# Side-chain swaps in a minibinder against a HicB-like antitoxin

The target was the HicB-like antitoxin of toxin-antitoxin system domain-containing protein from Pseudomonadota.

Target sequence: MLYPIAIEAEQHEGQTVYGVVVPDLPGCVTVGDTFEEAYENIIEAIELHLQGMADDGDDMPMPTGISNHLDSPEYAGMTWALVSVDVSRYLGKTQKVNITLPSRLVHMIDEKVASNKERYHSRSSYLARLAEKDLLMG

Starting minibinder sequence: MSEEERERIRAEILERIERIRERYPGDRSVQSFLYNLLLVKIEGMEVPRRAMERELDNFPPELREEFRAIIDLLIALQ

Here is the predicted structure of the unmutated complex.
């Protein structure tokens, strides 16, 4: 998922640091001595925030589009970036489900799995990967 | 500032953080902000004053004042 972040340089007693906030994750803030360090630190902060929500059993917040924030006077003068976060580990534990599919479709899935073993380990992993792609990438 | 005085400030920061953590155990925004305050203290990082002040707007006025008190203590350690 892509989370918008807002970054600005701050100067304190001749020292420059980069403060970072995440509009879609209230309370998520960090700092770095360089832009790159601040960027790496906010990725870690986002992952910890999402892990805490998963541990609490809360729904993972969907990020809003960066365009929803560009006109906000709250963030005026800040530099915007997008951070890519792999959210698959926050989807919860696997559970067994029974489903009914057309037999020809099942056969086609099994052929795809057999021919792409580096990418798919099972019928279930094929279906899960497709569902993740549709639901999380929109 | 003496090392003894610095340790008192560090201890007060931790005490204030824990008091807030206990009052808002199910509030992820509060818990994340407290974690970031603690990280700045532990790592000896420069306080991102403007970014933190912007972030305070996400919290009720009473909590903003409590967070600001912790931020002021962190700045005193710089």
């Amino acid at each position: 998922m892509l989370y918008p972040i807002a970054i600005e340089a701050e100067q304190h007693e001749g020292q420059t640091v980069y403060g970072v906030v995440v509009p879609d994750l209230p309370g998520c803030v960090t700092v770095g001595d360089t832009f790159e360090e601040a960027y790496e630190n906010i990725i870690e902060a986002i992952e910890l925030h999402l892990q805490g929500m998963a541990d609490d059993g809360d729904d993972m917040p969907m990020p809003t589009g960066i365009s929803n924030h560009l006109d906000s006077p709250e963030y005026a003068g800040m530099t915007w970036a997008l951070v890519s976060v792999d959210v698959s580990r926050y989807l919860g534990k696997t559970q067994k489900v029974n489903i009914t599919l057309p037999s020809r479709l099942v056969h086609m899935i099994d052929e795809k799995v057999a021919s792409n073993k580096e990418r798919y380990h099972s019928r279930s992993s094929y279906l899960a990967r497709l569902a993740e792609k549709d639901l999380l990438m929109g | 500032m003496s090392e003894e005085e610095r340790e008192r400030i560090r201890a007060e920061i931790l005490e204030r953080i824990e008091r807030i953590r206990e009052r808002y155990p199910g509030d992820r925004s509060v818990q994340s902000f407290l974690y970031n305050l603690l990280l700045v203290k532990i790592e000896g990082m420069e306080v991102p004053r403007r970014a933190m002040e912007r972030e305070l707007d996400n919290f009720p006025p009473e909590l903003r004042e409590e967070f600001r008190a912790i931020i002021d203590l962190l700045i005193a350690l710089q």

Every structure, and every gain, loss or lack of change in binding, was computed rather than measured.

## 1. Phenylalanine 33 to glycine and phenylalanine 59 to tyrosine

The first step made two swaps in the starting design, which served as the template, meaning the best design so far. Binder Phe33, in helix 2, lay against target Gly27 and Val29 and shared a backbone hydrogen bond with Gly27, which the binder's loop residue Phe59 only grazed.

Predicted binding deteriorated sharply, no reliable complex emerged, and the pair was discarded. Glycine may have removed packing and loosened the helix, but the two swaps could not be separated.

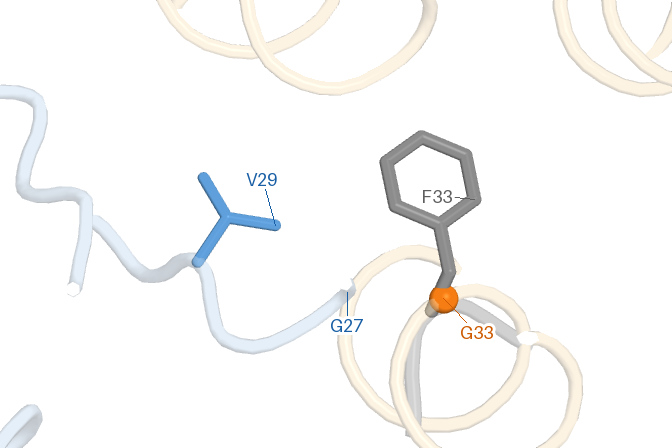
Phenylalanine 33 to glycine, overlaid on the template's pose, with the old side chain in gray, the new residue in orange and target Gly27 and Val29 in blue. These views use one predicted model apiece and draw its polar contacts as dashes; some don't hold up in repeat predictions, and the text doesn't count them.

## 2. Valine 40 to methionine

Binder Val40, in helix 2, had no lasting contact with the target. Relative to the template, methionine made the modelled interaction stronger, and it was carried forward. Met40 reached target Thr30, while binder Ser32 gained packing against target Gly27. The longer, flexible side chain probably spanned a gap that valine could not.

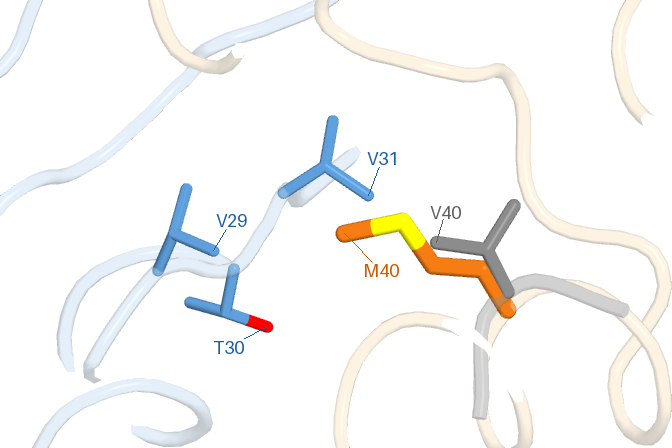
Valine 40 to methionine, beside target Val29, Thr30 and Val31.

## 3. Proline 48 to valine

This step put valine in place of binder Pro48, which rested on target Val31 from the loop before helix 3. Predicted affinity was greatly lowered, and proline was retained. The variant could not be placed with confidence. Valine is also nonpolar and similar in size, so the missing property may have been proline's restraint on the backbone.

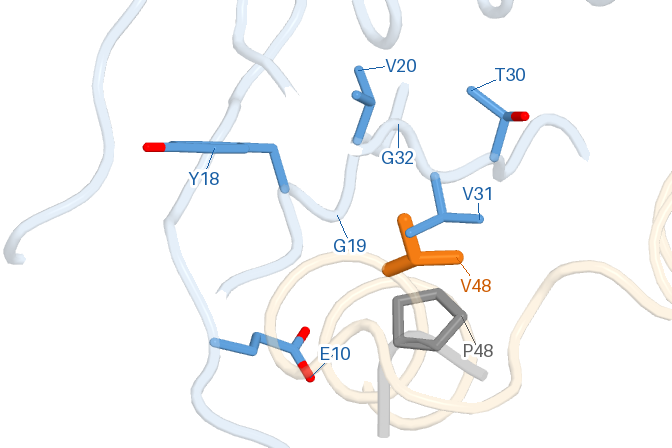
Proline 48 to valine, overlaid on the template's pose near target Gly19, Thr30 and Val31.

## 4. Methionine 40 to alanine

Binder Met40, which touched target Thr30, was shortened to alanine. Compared with the template, the swap was predicted to reduce affinity severely, and it was dropped. No dependable binding geometry was found. As methionine outperformed both valine and alanine, reach appeared to matter here.

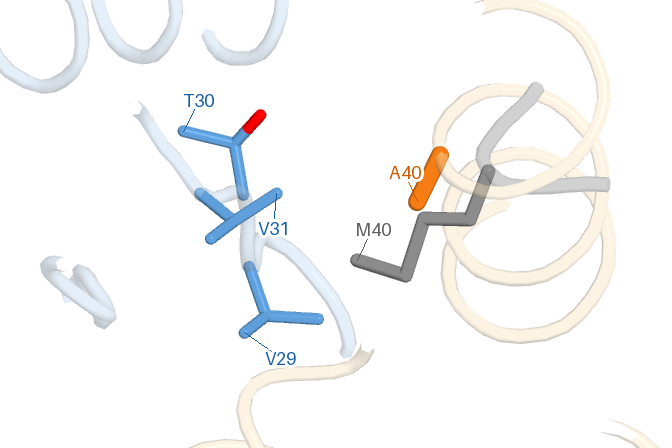
Methionine 40 to alanine, beside target Val29, Thr30 and Val31.

## 5. Glutamate 55 to arginine

Binder Glu55, in helix 3, hydrogen-bonded to the backbone of target Gly27 and lay against Gly27 and Val29. With arginine, the computed binding outlook was strongly negative, so the template stood.

Arg55 touched target Val21, formed a salt bridge with Glu74, and hydrogen-bonded to Tyr75 and the backbone of Val22 and Pro23. However, the original contacts vanished, as did hydrogen bonds from binder Ser29 and Asn36 to target Pro26 and Val29. The new partners apparently could not compensate for a poorer hold on that stretch of target backbone.

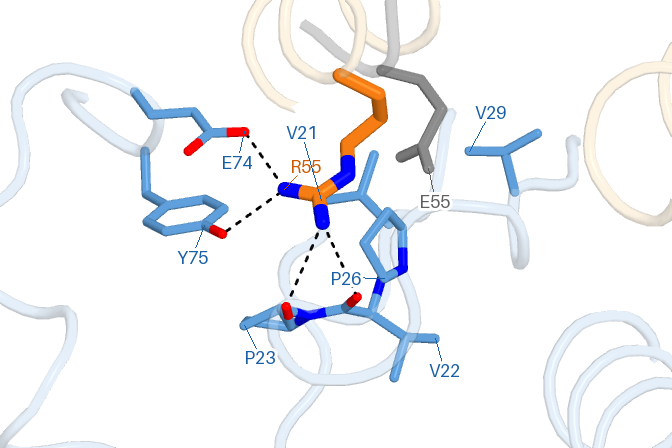
Glutamate 55 to arginine, with target residues including Val21, Val22, Pro23, Glu74 and Tyr75.

## 6. Proline 48 to asparagine

Binder Pro48, still lying on target Val31, was swapped for asparagine. Modelled binding deteriorated markedly versus the template, which was kept, and no trustworthy complex was obtained. Similar losses with a polar and a nonpolar replacement suggested that the loop depended on the proline ring itself.

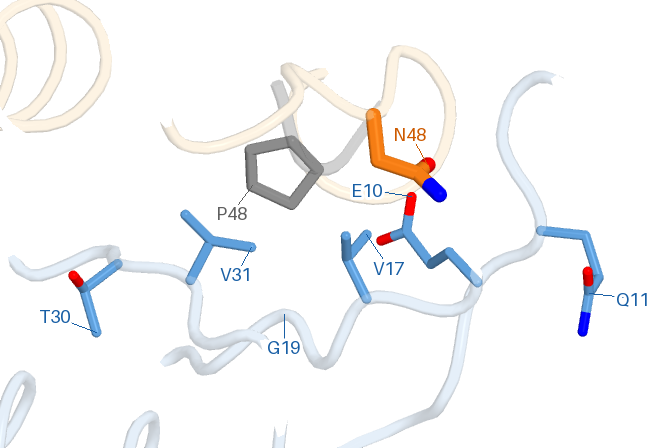
Proline 48 to asparagine, overlaid on the template's pose near target Val17, Gly19 and Val31.

## 7. Glutamate 46 to isoleucine

The binder's loop residue Glu46 leaned on target His12 and Val17 without forming a salt bridge. Isoleucine made the predicted interaction stronger and joined Met40 in the template. Ile46 kept both partners and added target Gln15, while binder Pro48 gained contact with target Gly19. A branched hydrocarbon probably suited this strand surface better than a carboxylate, which is costly to withdraw from water.

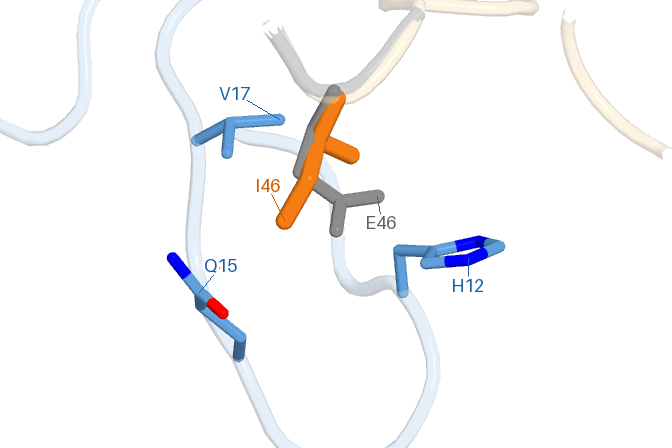
Glutamate 46 to isoleucine, beside target His12, Gln15 and Val17.

## 8. Phenylalanine 33 to leucine and isoleucine 71 to valine

Leucine replaced binder Phe33, which covered target Gly27 and Val29, and valine replaced binder Ile71, a helix 4 residue with no persistent target contact. Predicted affinity was raised, and both swaps entered the template.

Leu33 kept the packing and backbone hydrogen bond with target Gly27 but lost Val29, and Val71 stayed off the interface. Binder Arg49 gained packing on target His12, whereas binder Asn36 and Gln78 lost contact with target Val29 and His12, respectively. These changes did not readily explain the gain, and neither swap could be credited alone.

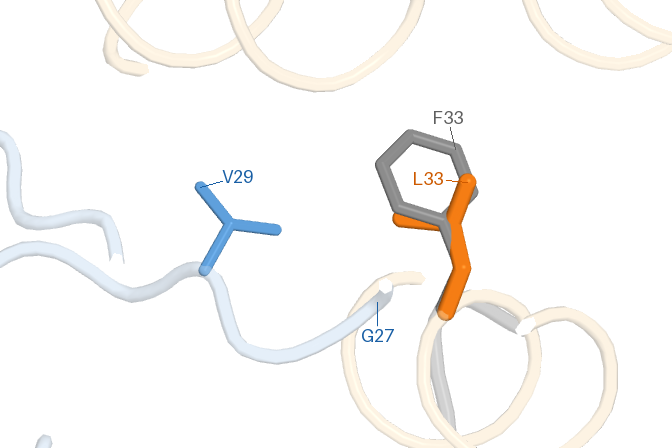
Phenylalanine 33 to leucine, beside target Gly27 and Val29.

## 9. Arginine 50 to asparagine

Binder Arg50, in helix 3, lay against target Glu8 and Glu10, with a salt bridge to the former and a hydrogen bond from its backbone to the latter. Asparagine was predicted to leave affinity about the same, and it was not adopted.

Asn50 kept only the Glu10 contacts, while binder Arg49 gained a salt bridge to target Glu13. The original bridge may have been dispensable, or the new one may have offset its loss.

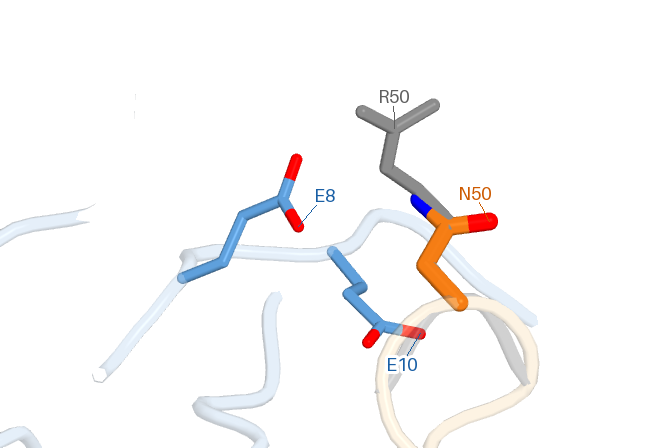
Arginine 50 to asparagine, beside target Glu8 and Glu10.

## 10. Valine 47 to glutamine

The binder's loop residue Val47 only brushed target His12. With glutamine, the predicted outlook for binding was very unfavorable, and valine remained. The variant had no reliable placement. So slight a contact did not explain the loss, although valine may have helped to shape the loop.

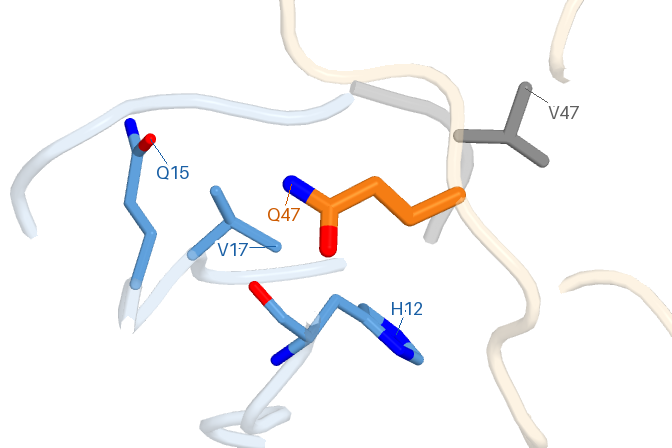
Valine 47 to glutamine, overlaid on the template's pose near target His12, Gln15 and Val17.

## 11. Isoleucine 46 to tyrosine and alanine 51 to tyrosine

Binder Ile46 touched target His12, Gln15 and Val17. Binder Ala51, in helix 3, sat on target Gly19 and hydrogen-bonded through its backbone to Glu10. With tyrosine at both positions, computed binding deteriorated steeply, and neither swap was kept.

Tyr46 hydrogen-bonded to target His12 but lost Gln15. Tyr51 spread over target Gly19, Val20, Val21 and Val31, yet both it and binder Arg49 lost their backbone bonds to target Glu10. The added bulk may have displaced the start of helix 3.

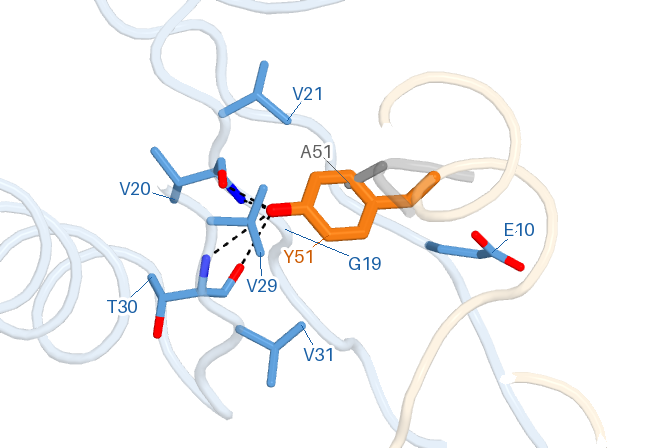
Alanine 51 to tyrosine, with target residues including Glu10, Gly19, Val20, Val21 and Val31.

## 12. Alanine 51 to leucine

This step changed only binder Ala51, the partner of target Gly19 and Glu10. Relative to the template, leucine made the predicted interaction weaker, and it was set aside. Leu51 kept those partners and added target Val21, but binder Arg49 lost target Glu10 and His12, and binder Pro48 lost target Gly19. A small residue probably allowed its neighbors to sit closer to the target's strands.

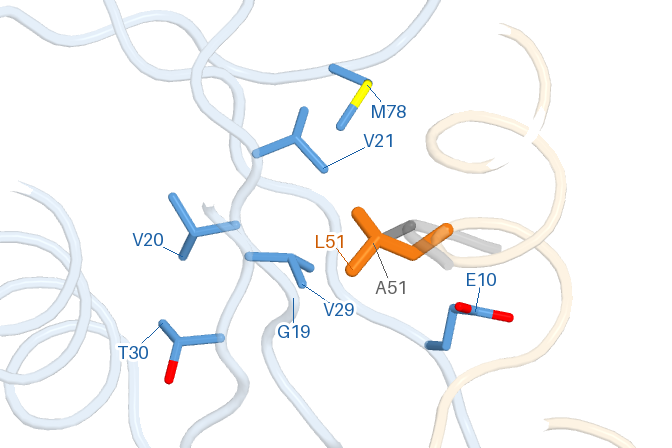
Alanine 51 to leucine, with target residues including Glu10, Gly19 and Val21.

## 13. Serine 32 to leucine

Leucine replaced binder Ser32, a helix 2 residue that touched target Gly27 and hydrogen-bonded to His49. Modelled affinity was lowered substantially, so serine stayed. Leu32 additionally reached target Cys28 and Leu48, but the bond to His49 disappeared, along with the backbone bond between binder Leu33 and target Gly27. The site seemed to need a small polar group more than extra nonpolar surface.

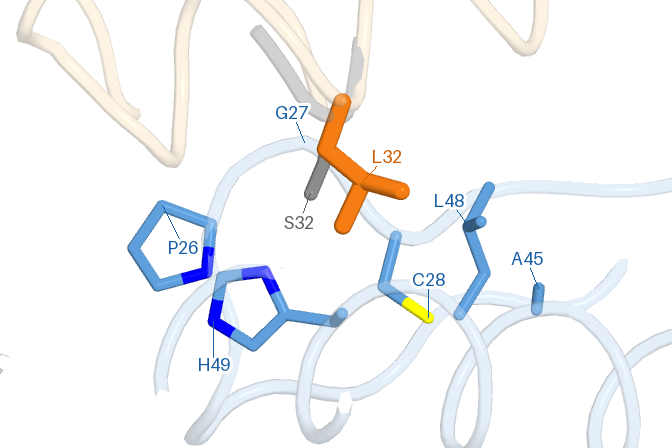
Serine 32 to leucine, with target residues including Gly27, Cys28, Leu48 and His49.

## 14. Asparagine 36 to methionine and alanine 51 to isoleucine

Binder Asn36, in helix 2, hydrogen-bonded to the backbone of target Gly27, while binder Ala51 met target Gly19 and Glu10. Together, the swaps were predicted to reduce affinity greatly, and the template was unchanged.

Met36 traded its hydrogen bond for packing on target Val29, Thr30 and Ala45, and Ile51 added target Glu8, Val21 and Met78. Binder Ile46 and Arg49 lost target Gln15 and His12, respectively. The missing bond, crowding at position 51, or both could have been responsible.

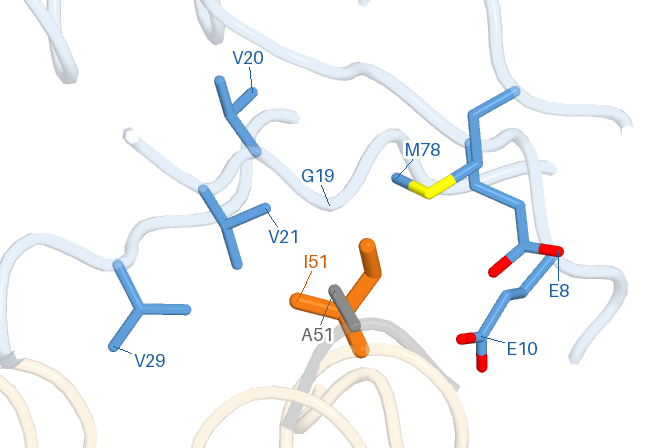
Alanine 51 to isoleucine, with target residues including Glu8, Glu10, Gly19, Val21 and Met78.

## 15. Arginine 28 to glutamine and alanine 51 to leucine

Binder Arg28, in helix 2, lay along target His49, Gly52 and Met53 and formed a salt bridge with Asp56, while binder Ala51 faced target Gly19 and Glu10. The computed outlook for the double swap was strongly negative, and it was not retained.

Gln28 lost target His49 and Asp56, and binder Leu51 and Arg49 lacked their backbone bonds to target Glu10. Because leucine alone had cost less, removing the arginine probably added to the damage.

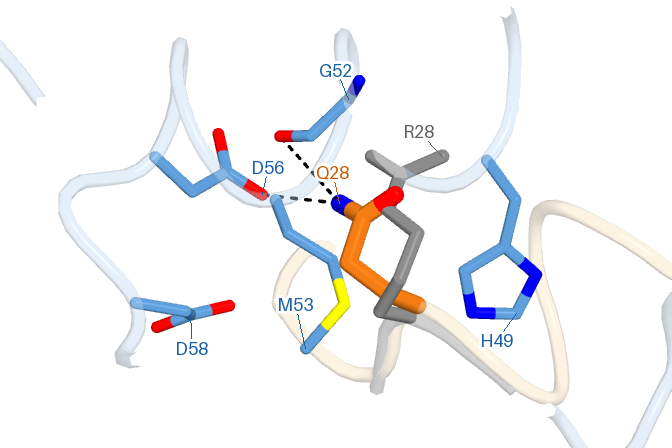
Arginine 28 to glutamine, with target residues including His49, Gly52, Met53 and Asp56.

## 16. Serine 32 to glutamine and arginine 54 to glutamate

Binder Ser32 contacted target Gly27 and His49. Binder Arg54, in helix 3, formed a salt bridge with target Glu8, hydrogen-bonded to the Glu74 backbone and touched Met78. Predicted binding deteriorated heavily with both replaced, and the template was kept.

No credible complex was found. Glutamate may have been repelled by the acidic target residues, and glutamine may have been too large, but neither effect was isolated.

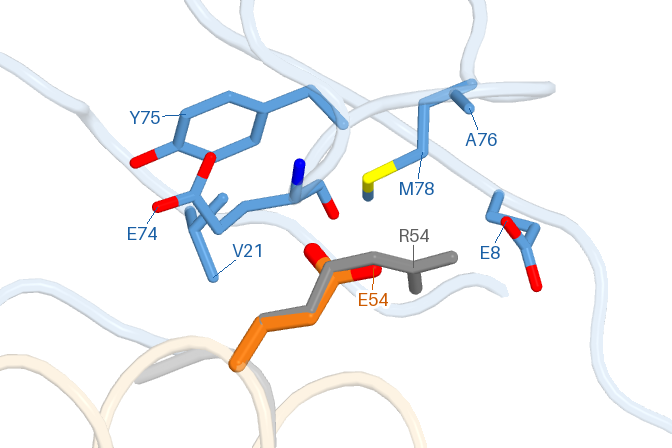
Arginine 54 to glutamate, overlaid on the template's pose near target Glu8, Glu74 and Met78.

## 17. Alanine 51 to lysine and glutamate 55 to asparagine

Binder Ala51 adjoined target Gly19 and Glu10, and binder Glu55 engaged target Gly27 and Val29. The two swaps made the modelled interaction far weaker and were discarded. Without a dependable placement, new contacts could not be assigned, though the result agreed with earlier losses on enlarging Ala51 or replacing Glu55.

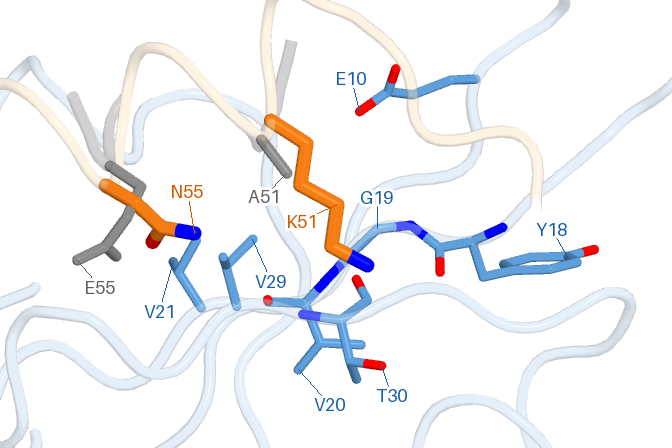
Alanine 51 to lysine and glutamate 55 to asparagine, overlaid on the template's pose near target Glu10, Gly19, Val21 and Val29.

## 18. Arginine 28 to threonine

Threonine replaced binder Arg28, which ran along target His49, Gly52 and Met53 and paired with Asp56. Predicted affinity was lowered, and arginine was retained. Thr28 still touched target His49 and Met53 and hydrogen-bonded to Asp56 and Asp58, but it lost Gly52 and the salt bridge. As with glutamine, a shorter, neutral side chain seemed an incomplete substitute.

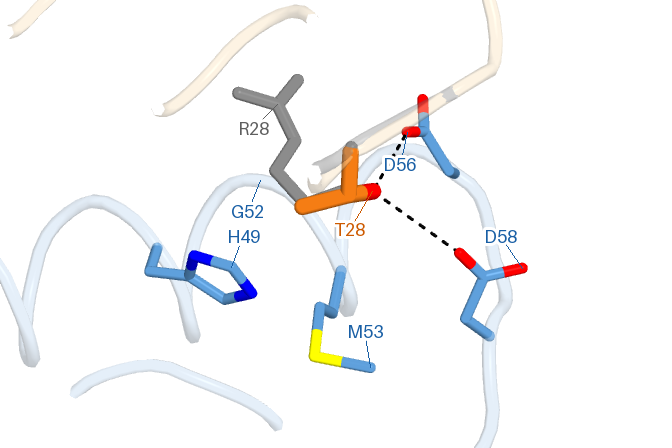
Arginine 28 to threonine, with the template overlaid on the new pose near target His49, Gly52, Met53, Asp56 and Asp58.

## The resulting design and what the target favored

The best design was the template from step 8, carrying Leu33, Met40, Ile46 and Val71. It was predicted to bind far better than the starting design, and its interface was modelled with confidence.

Final sequence: MSEEERERIRAEILERIERIRERYPGDRSVQSLLYNLLLMKIEGMIVPRRAMERELDNFPPELREEFRAIVDLLIALQ

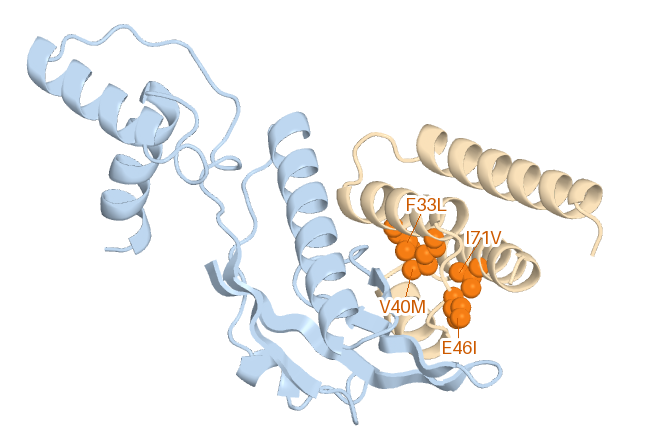
The final complex, with the target in pale blue, the binder in pale orange and the side chains that differ from the start as orange spheres.

Binder helix 2 met the target from Pro26 to Thr30 and along the helix bearing His49. Here the predictions favored a long, positive arginine at binder position 28, a small hydrogen-bonding serine at 32, and a far-reaching methionine at 40. Binder Leu33 and Asn36 both bonded to the backbone of target Gly27, although the evidence for them came only from paired swaps.

The binder's following loop and helix 3 covered the target's strands. The predictions favored nonpolar isoleucine at 46, valine at 47, rigid proline at 48, a small alanine at 51, and glutamate at 55 to hold the target backbone. Arg54 appeared suited to its acidic surroundings, though it was never changed alone, whereas position 50 tolerated asparagine.

The predictions argued against adding bulk at 32 or 51, shortening 40, replacing Val47 or Pro48, removing the charge at 28 or reversing it at 55. They favored extra packing where it left neighboring contacts intact, as at 40 and 46, and disfavored larger side chains that gained contacts by displacing existing ones.